# Tuning a nanobody against a PilZ domain

The target was a PilZ domain-containing protein from the Bacillaceae, and the sequence used may represent just one domain of it.

Target sequence: MRYRREESFRYKFITPLYCFYSIGNKEEQLKDGKILDLSPNGLRLETSIDLPLATTSIHLTFGLNSNSIRVTGDIQWKKTYSKTCIAGLQLQNDEALKQKIINELKEYVKRERKSGLLNKH

Starting nanobody: QVQLQESGGGLVQAGGSLRLSCAASGNTFGIRVMGWYRQAPGKEREFVAGISPSLILYADSVKGRFTISRDNAKNTVYLQMNSLKPEDTAVYYCAAYDSADDPDYWGQGTQVTVSS

Modelled complex:
Amino acid sequence: MRYRREESFRYKFITPLYCFYSIGNKEEQLKDGKILDLSPNGLRLETSIDLPLATTSIHLTFGLNSNSIRVTGDIQWKKTYSKTCIAGLQLQNDEALKQKIINELKEYVKRERKSGLLNKH
Amino acid sequence: QVQLQESGGGLVQAGGSLRLSCAASGNTFGIRVMGWYRQAPGKEREFVAGISPSLILYADSVKGRFTISRDNAKNTVYLQMNSLKPEDTAVYYCAAYDSADDPDYWGQGTQVTVSS
Repeated sequence: MRYRREESFRYKFITPLYCFYSIGNKEEQLKDGKILDLSPNGLRLETSIDLPLATTSIHLTFGLNSNSIRVTGDIQWKKTYSKTCIAGLQLQNDEALKQKIINELKEYVKRERKSGLLNKH
Repeated sequence: QVQLQESGGGLVQAGGSLRLSCAASGNTFGIRVMGWYRQAPGKEREFVAGISPSLILYADSVKGRFTISRDNAKNTVYLQMNSLKPEDTAVYYCAAYDSADDPDYWGQGTQVTVSS
């Protein structure tokens, strides 16, 4: 079980999850990024560019199973390194989207264990 | 140091189909994310479809009609375009993501023209 202090369920990916993202409502060119962990309320995004601290929303699409999930997040904090930026995002999710994320995470973890990505006993 | 070459464009009647190919050559090790963009005359280049190890993503305007796929052994990405409409008329560009979040490499483009 992966809990952060203020999250009921948070999963840290063993291999960061690929996503496509955009800053604000720019739709002409999508950026690739990596999700380090995910909960119904938040995620941590790794990028190669420095992300803005302003009120600009980050739009992300990712897939845990066969379906894509589209979310919008607001940067709560960031840490900028020489070649990467890691940002904590609070997601703008209604209850239906939160439940979708919970269900997709449960299926993802179940499938990951069956595939043997975790150690056998 | 990656070269991208598109093929498969052409003229097709509305409702028809085309399959685009994008062959990647050169130092392609580490290229995990590729996609298709298009640019109609007088418009900005726009995202069409992308493929990564964990996600296939389509622009809303093509969802259900276009299918992206990848042959990892050939370093080739395909775009199957069905139920084509005149508004799909554009130059289609292959893109590859490497070290930057924006695409690092672009093909020269292939013309797709959909007539009514």

The site combined strand residues of the target, including Tyr18 to Tyr21, Lys31, Asp32, Thr61 and Arg70, with its loop residues Glu28 to Leu30, Ser48 and Ile49. Numbering is sequential along each chain, without an antibody scheme. Initially, the binder's CDR1 and CDR2 loops lay over target Tyr18 and Phe20, its framework met target Leu30, and CDR3 reached toward target Lys31 and Ser48.

Each candidate was built from the best design so far, the incumbent, and compared with it. All structures and binding effects here are computed, and only experiment could confirm them.

## 1. L55I and D101H

With L55I and D101H in place, the target was predicted to be engaged far less well than by the incumbent. Binder Leu55 had rested against target Phe20, Thr61 and Phe62, while binder Asp101 had hydrogen-bonded to target Tyr21 and Ser48. No reliable complex emerged. Altered branching at 55 or a bulky ring at 101 could have been responsible.

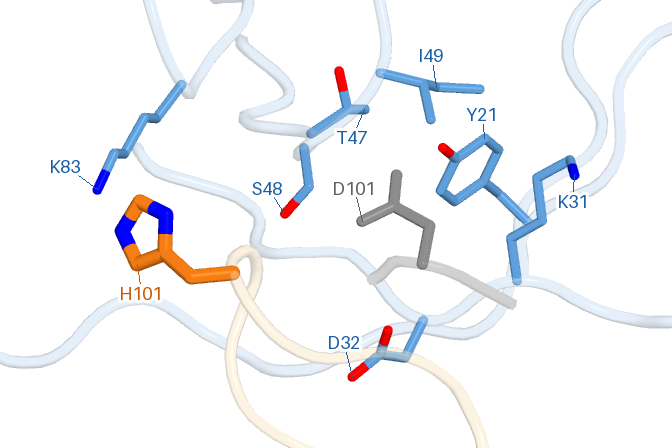
D101H, with the variant laid onto the earlier pose near target Tyr21, Lys31, Asp32 and Ser48; close-ups show old side chains gray, new ones orange and target residues blue. Throughout, dashed lines are the polar contacts of just the one model drawn; the text follows the consensus of the predictions, so the two can differ.

## 2. S52R and S99L

The complex bearing S52R and S99L was likely far looser than the incumbent's. Binder Ser52 had touched target Tyr18, and the backbone of binder Ser99 had hydrogen-bonded to target Ser48. The candidate could not be placed with confidence. Both mutations enlarged small interface residues, so crowding was plausible at either.

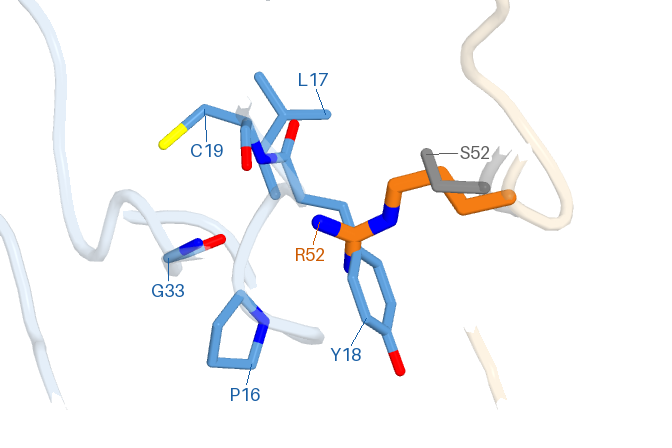
S52R, with the variant laid onto the earlier pose near target Leu17, Tyr18 and Cys19.

## 3. S99G

The S99G variant was predicted to be a stronger binder than the incumbent, and replaced it. The hydrogen bond to target Ser48 survived because it came from the binder's backbone. No new contact explained the gain, but glycine may have let CDR3 adopt a more comfortable turn.

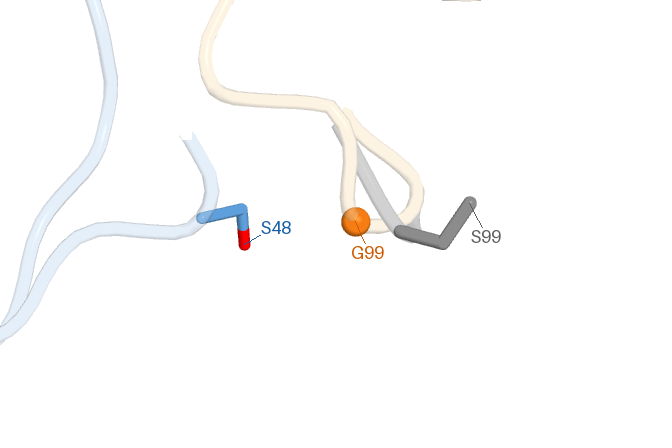
S99G beside target Ser48.

## 4. S54Q and Y97W

S54Q with Y97W greatly weakened predicted binding. Binder Ser54 had hydrogen-bonded to the backbone of target Tyr18. Binder Tyr97 had done the same with target Leu30 while lying against target Phe20, Lys31 and Asp32. Tryptophan is larger and lacks tyrosine's hydroxyl, but without a dependable model neither mutation could be singled out.

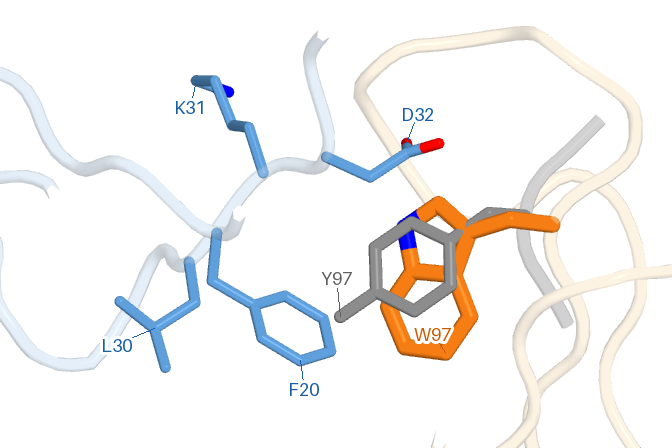
Y97W among target Phe20, Leu30, Lys31 and Asp32.

## 5. Y97W and D101T

When Y97W and D101T were applied, contact with the target was expected to weaken sharply. The pair removed the tyrosine that bonded to target Leu30 and the aspartate that bonded to target Tyr21 and Ser48. Disturbing both CDR3 anchors may have been too much, and the binder's position became uncertain.

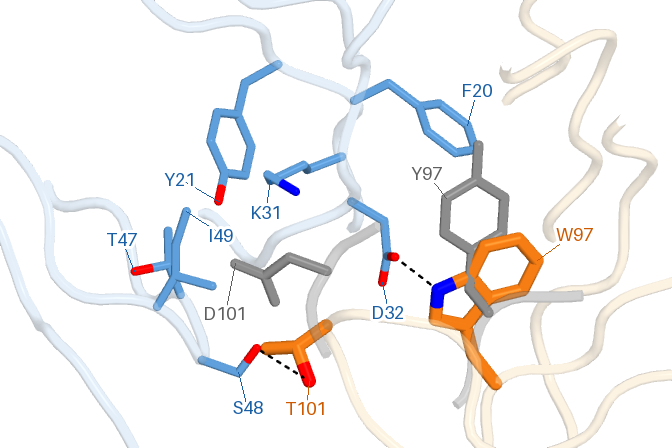
D101T and Y97W near target Phe20, Tyr21, Lys31, Asp32 and Ser48.

## 6. F29S and Y97W

With F29S and Y97W adopted, the target was predicted to be held far more weakly. No convincing arrangement was found. Binder Phe29 had made no steady target contact, although an aromatic residue there can support CDR1 from within. Its loss could not be separated from that of binder Tyr97 and its bond to target Leu30.

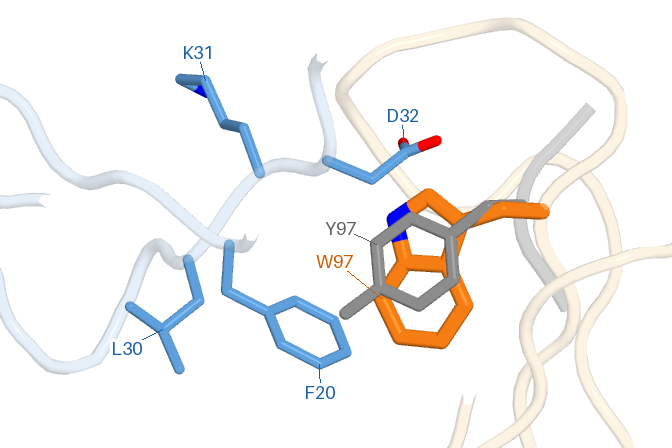
Y97W beside target Phe20, Leu30, Lys31 and Asp32.

## 7. G99A

With G99A in place, modelled engagement was far poorer than the incumbent's. The binder's backbone hydrogen bond to target Ser48 gave way to a glancing contact. Since glycine had also outperformed serine, this turn probably favored glycine's backbone freedom, with even a methyl group proving costly.

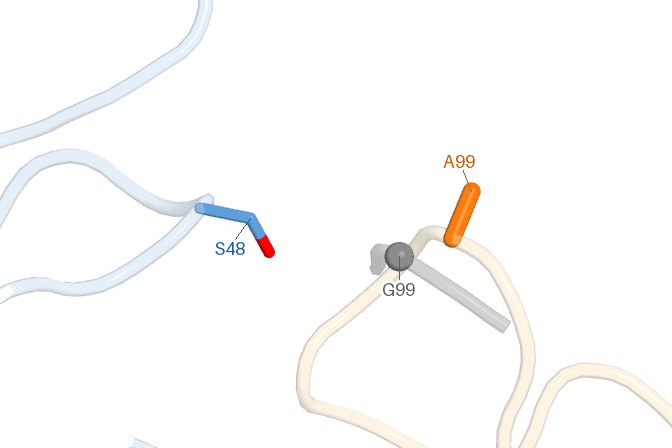
G99A beside target Ser48.

## 8. P53I and L57F

The complex bearing P53I and L57F was likely much looser than the incumbent's. Binder Pro53 had leaned on target Tyr18, and binder Leu57 on target Phe20 and Thr61. The new contacts could not be established. Both replacements were hydrophobic, so lost loop rigidity or excess bulk seemed likelier causes than polarity.

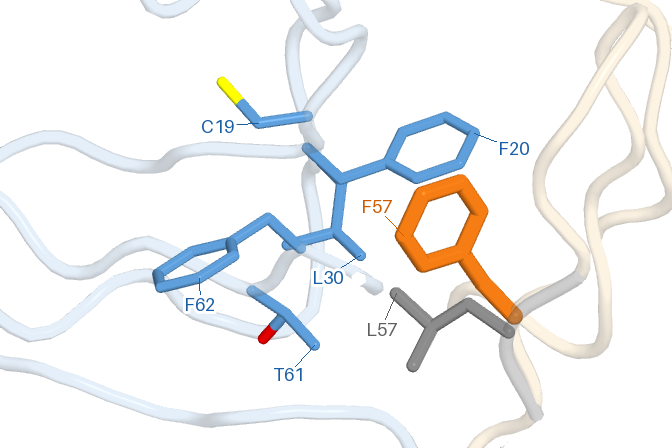
L57F, with the variant laid onto the earlier pose near target Phe20, Leu30 and Thr61.

## 9. S54Q and D104Y

The variant carrying S54Q and D104Y was predicted to be a stronger binder, and became the incumbent. Binder Gln54 lay against target Tyr18 in place of serine's hydrogen bond, while position 104 made no steady contact before or after.

Binder Val33, Ser52 and Pro53 left target Tyr18. In exchange, binder Ser52 met target Phe20, binder Leu55 reached target Cys19, and binder Arg32 formed a salt bridge with target Asp32. This resettling may explain the gain, but neither mutation could be credited alone.

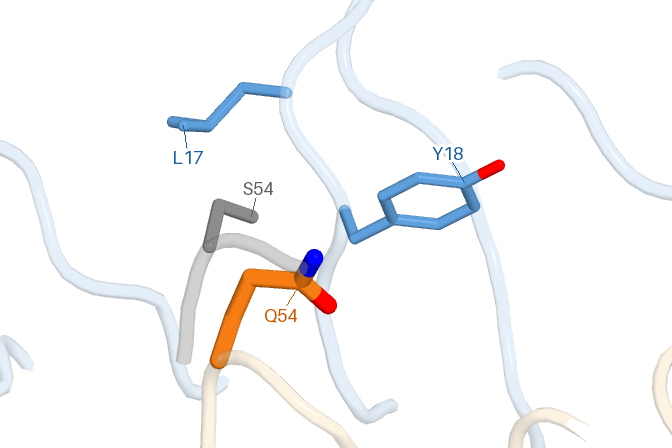
S54Q beside target Leu17 and Tyr18.

## 10. T28I and Y97W

T28I with Y97W severely weakened computed binding. Binder Thr28 had no steady target contact, whereas binder Tyr97 in the new incumbent both touched target Leu30 and hydrogen-bonded to its backbone. The candidate yielded no trustworthy complex, leaving the cause unresolved.

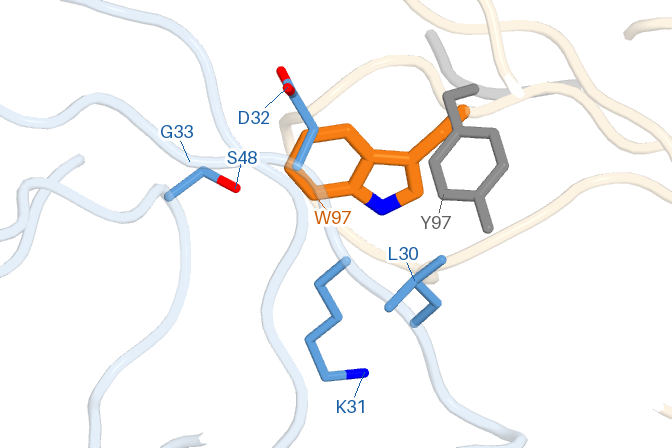
Y97W near target Leu30, Lys31, Asp32 and Ser48.

## 11. Y97W

When Y97W was applied alone, contact with the target was expected to weaken greatly. Binder Trp97 abandoned target Leu30 to touch and hydrogen-bond with target Asp32. The binder shifted, its Tyr37 losing target Gln29 and Leu30, and its Asp101 losing the bond to target Tyr21. With the rest of CDR3 as it stood, the larger ring apparently displaced more than it contributed.

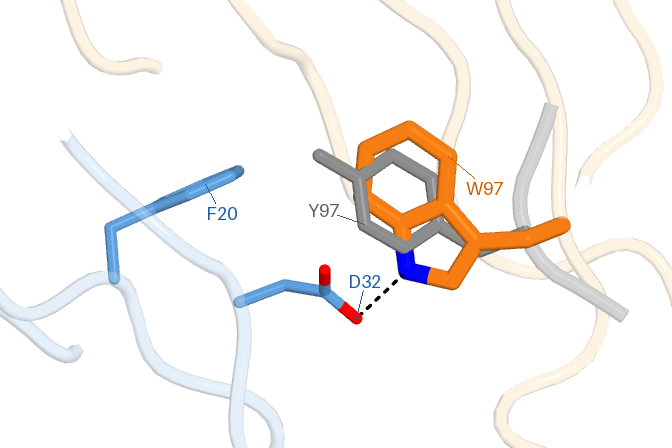
Y97W near target Phe20 and Asp32, with the old binder laid onto the new pose.

## 12. Q54L and D101H

With Q54L and D101H adopted, the target was predicted to be held much more weakly. The pose moved, and binder Leu54 extended its contacts from target Tyr18 to target Asp32, Gly33 and Lys34. Binder His101, however, kept none of the aspartate's bonds to target Tyr21, Asp32 and Ser48, and binder Tyr37 lost target Gln29 and Leu30. The added nonpolar contact seemingly could not offset these losses.

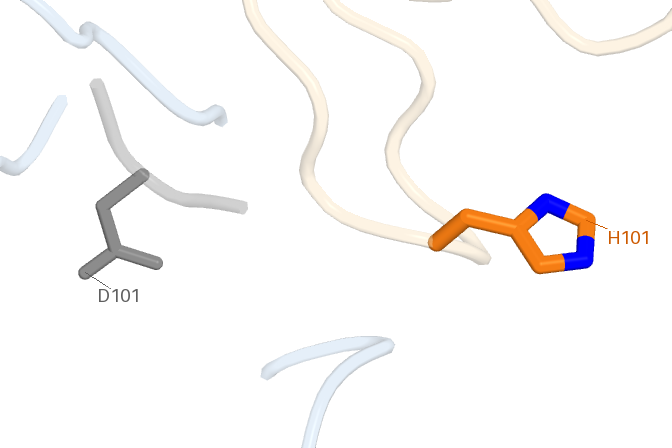
D101H, with the old binder laid onto the new pose and no target residue close enough to draw.

## 13. Y97W and A100L

With Y97W and A100L in place, predicted engagement fell far below the incumbent's. Binder Ala100 had only grazed target Ser48, and binder Tyr97 had bonded to target Leu30. The binding geometry was now unclear. Y97W alone had already been costly, so the result showed only that leucine at 100 did not rescue it.

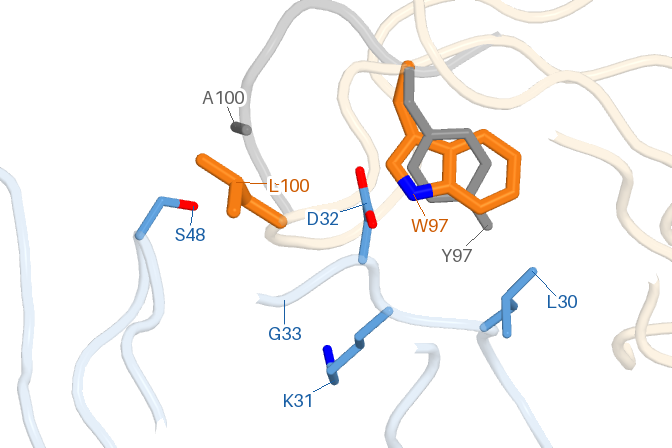
Y97W and A100L, with the variant laid onto the earlier pose near target Leu30, Lys31, Asp32 and Ser48.

## 14. Q54S and D101T

The complex bearing Q54S and D101T was likely looser than the incumbent's. Binder Ser54 still touched target Tyr18, but binder Thr101 made no steady contact, forfeiting the aspartate's bonds to target Tyr21 and Ser48. In the shifted pose, binder Tyr37 bonded to the backbone of target Glu28 and binder Val33 met target Lys31. These gains may have cushioned the loss.

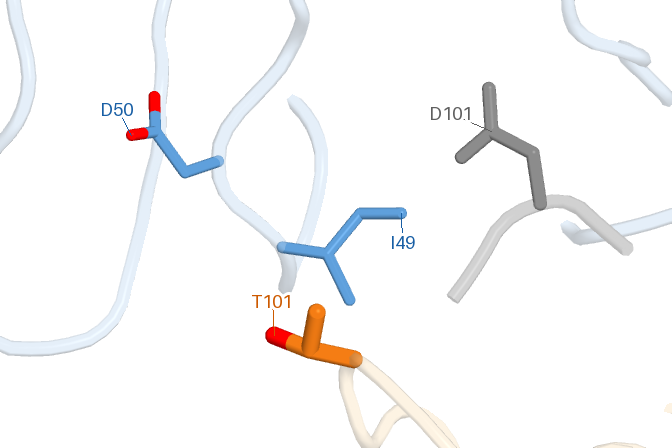
D101T near target Ile49 and Asp50, with the old binder laid onto the new pose.

## 15. T28I

The T28I variant was predicted to be a far weaker binder than the incumbent, although neither threonine nor isoleucine there steadily touched the target. The pose changed: binder Arg32 left target Tyr18, and binder Tyr37 moved from target Gln29 and Leu30 to target Glu28. Direct contacts did not explain this, and an altered CDR1 shape was only a possibility.

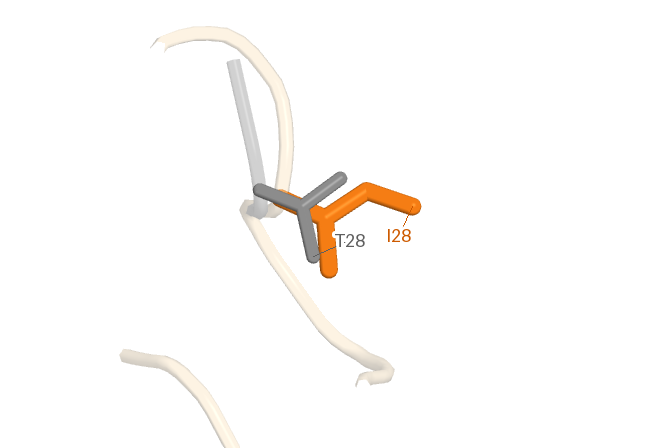
T28I, with the old binder laid onto the new pose and no target residue within drawing range.

## 16. Y97H and P103T

Y97H with P103T greatly weakened predicted binding. Binder His97 exchanged target Leu30 for a hydrogen bond to target Asp32, and binder Thr103 lost proline's contact with target Gln29. As the binder shifted, its Pro53 regained target Tyr18, but its Arg32 lost the salt bridge to target Asp32. As in candidate 11, a bond from position 97 to that aspartate appeared to be poor compensation.

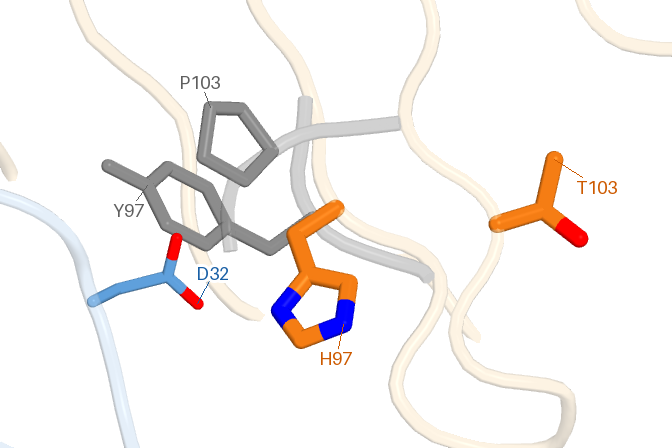
Y97H and P103T, with target Asp32 drawn and the old binder laid onto the new pose.

## 17. S52Y

When S52Y was applied, contact with the target was expected to weaken drastically. Binder Ser52 had sat against target Phe20, and with tyrosine there no credible complex was obtained. Together with the earlier arginine candidate, this suggested a space too confined for a large side chain.

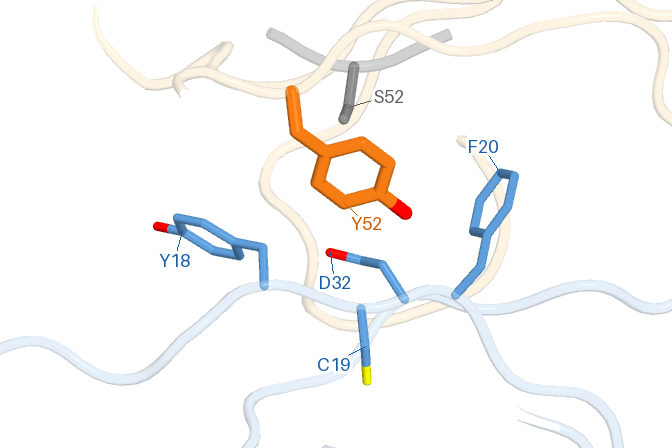
S52Y among target Tyr18, Cys19, Phe20 and Asp32.

## 18. Y97W and P103T

With Y97W and P103T adopted, the target was predicted to be held more tightly, and this candidate became the incumbent. In a shifted pose, binder Trp97 gave up tyrosine's hold on target Leu30 and lay against target Lys31, Asp32 and Ile49. Binder Thr103 made no steady contact where proline had touched target Gln29, while binder Val33 gained target Leu30 and Lys31.

Only P103T distinguished this design from candidate 11, yet it had not sufficed alongside histidine at 97. The mutations therefore seemed to cooperate: removing proline may have freed CDR3 to seat the broad indole ring.

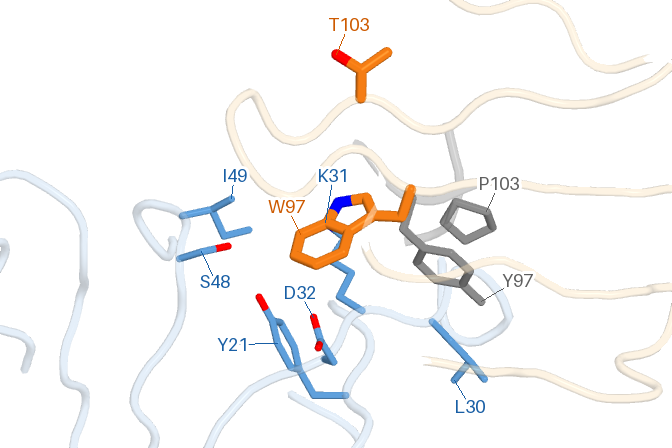
Y97W and P103T near target Leu30, Lys31, Asp32 and Ile49, with the old binder laid onto the new pose.

## The final design and what the target wants

Candidate 18 was the best overall, carrying S54Q, Y97W, S99G, P103T and D104Y. Its interface was modelled with confidence, and its predicted binding far exceeded that of the starting nanobody.

Final sequence: QVQLQESGGGLVQAGGSLRLSCAASGNTFGIRVMGWYRQAPGKEREFVAGISPQLILYADSVKGRFTISRDNAKNTVYLQMNSLKPEDTAVYYCAAWDGADDTYYWGQGTQVTVSS

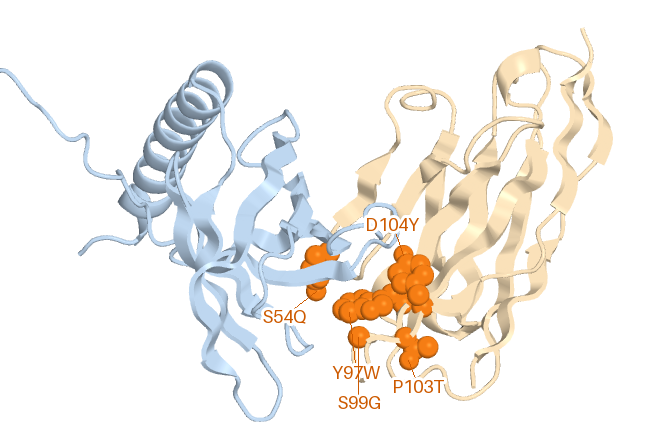
The whole final complex, with the target pale blue, the binder pale orange and side chains that differ from the start as orange spheres.

The predictions favored a close fit over target Tyr18, Phe20 and Leu30. The binder supplied it with aliphatic Val33, Leu55 and Leu57, aromatic Phe47, a small Ser52, and Gln54 against the target's tyrosine. Complementary charges surrounded this patch: binder Arg32 paired with target Asp32, binder Arg45 with target Glu28, binder Asp60 with target Arg70, and binder Asp102 with target Lys31. These pairs were never tested by mutation.

In CDR3, the predictions favored glycine at 99, bonding through its backbone to target Ser48, and tryptophan at 97 only when accompanied by threonine at 103. Binder Tyr104, initially without steady contact, finally lay against target Gln29 and Leu30 and bonded to the latter's backbone, while binder Tyr37 bonded to the backbone of target Glu28.

The predictions disfavored bulk at binder position 52, every side chain tried at 99, and isoleucine at 28. Candidates replacing binder Asp101 also fared worse, though each carried another mutation and the aspartate was no longer among the final interface's contacts. Because the pose could shift, a side chain's predicted value depended on its neighbors, and a mutation that was costly alone could still be favored with a suitable partner.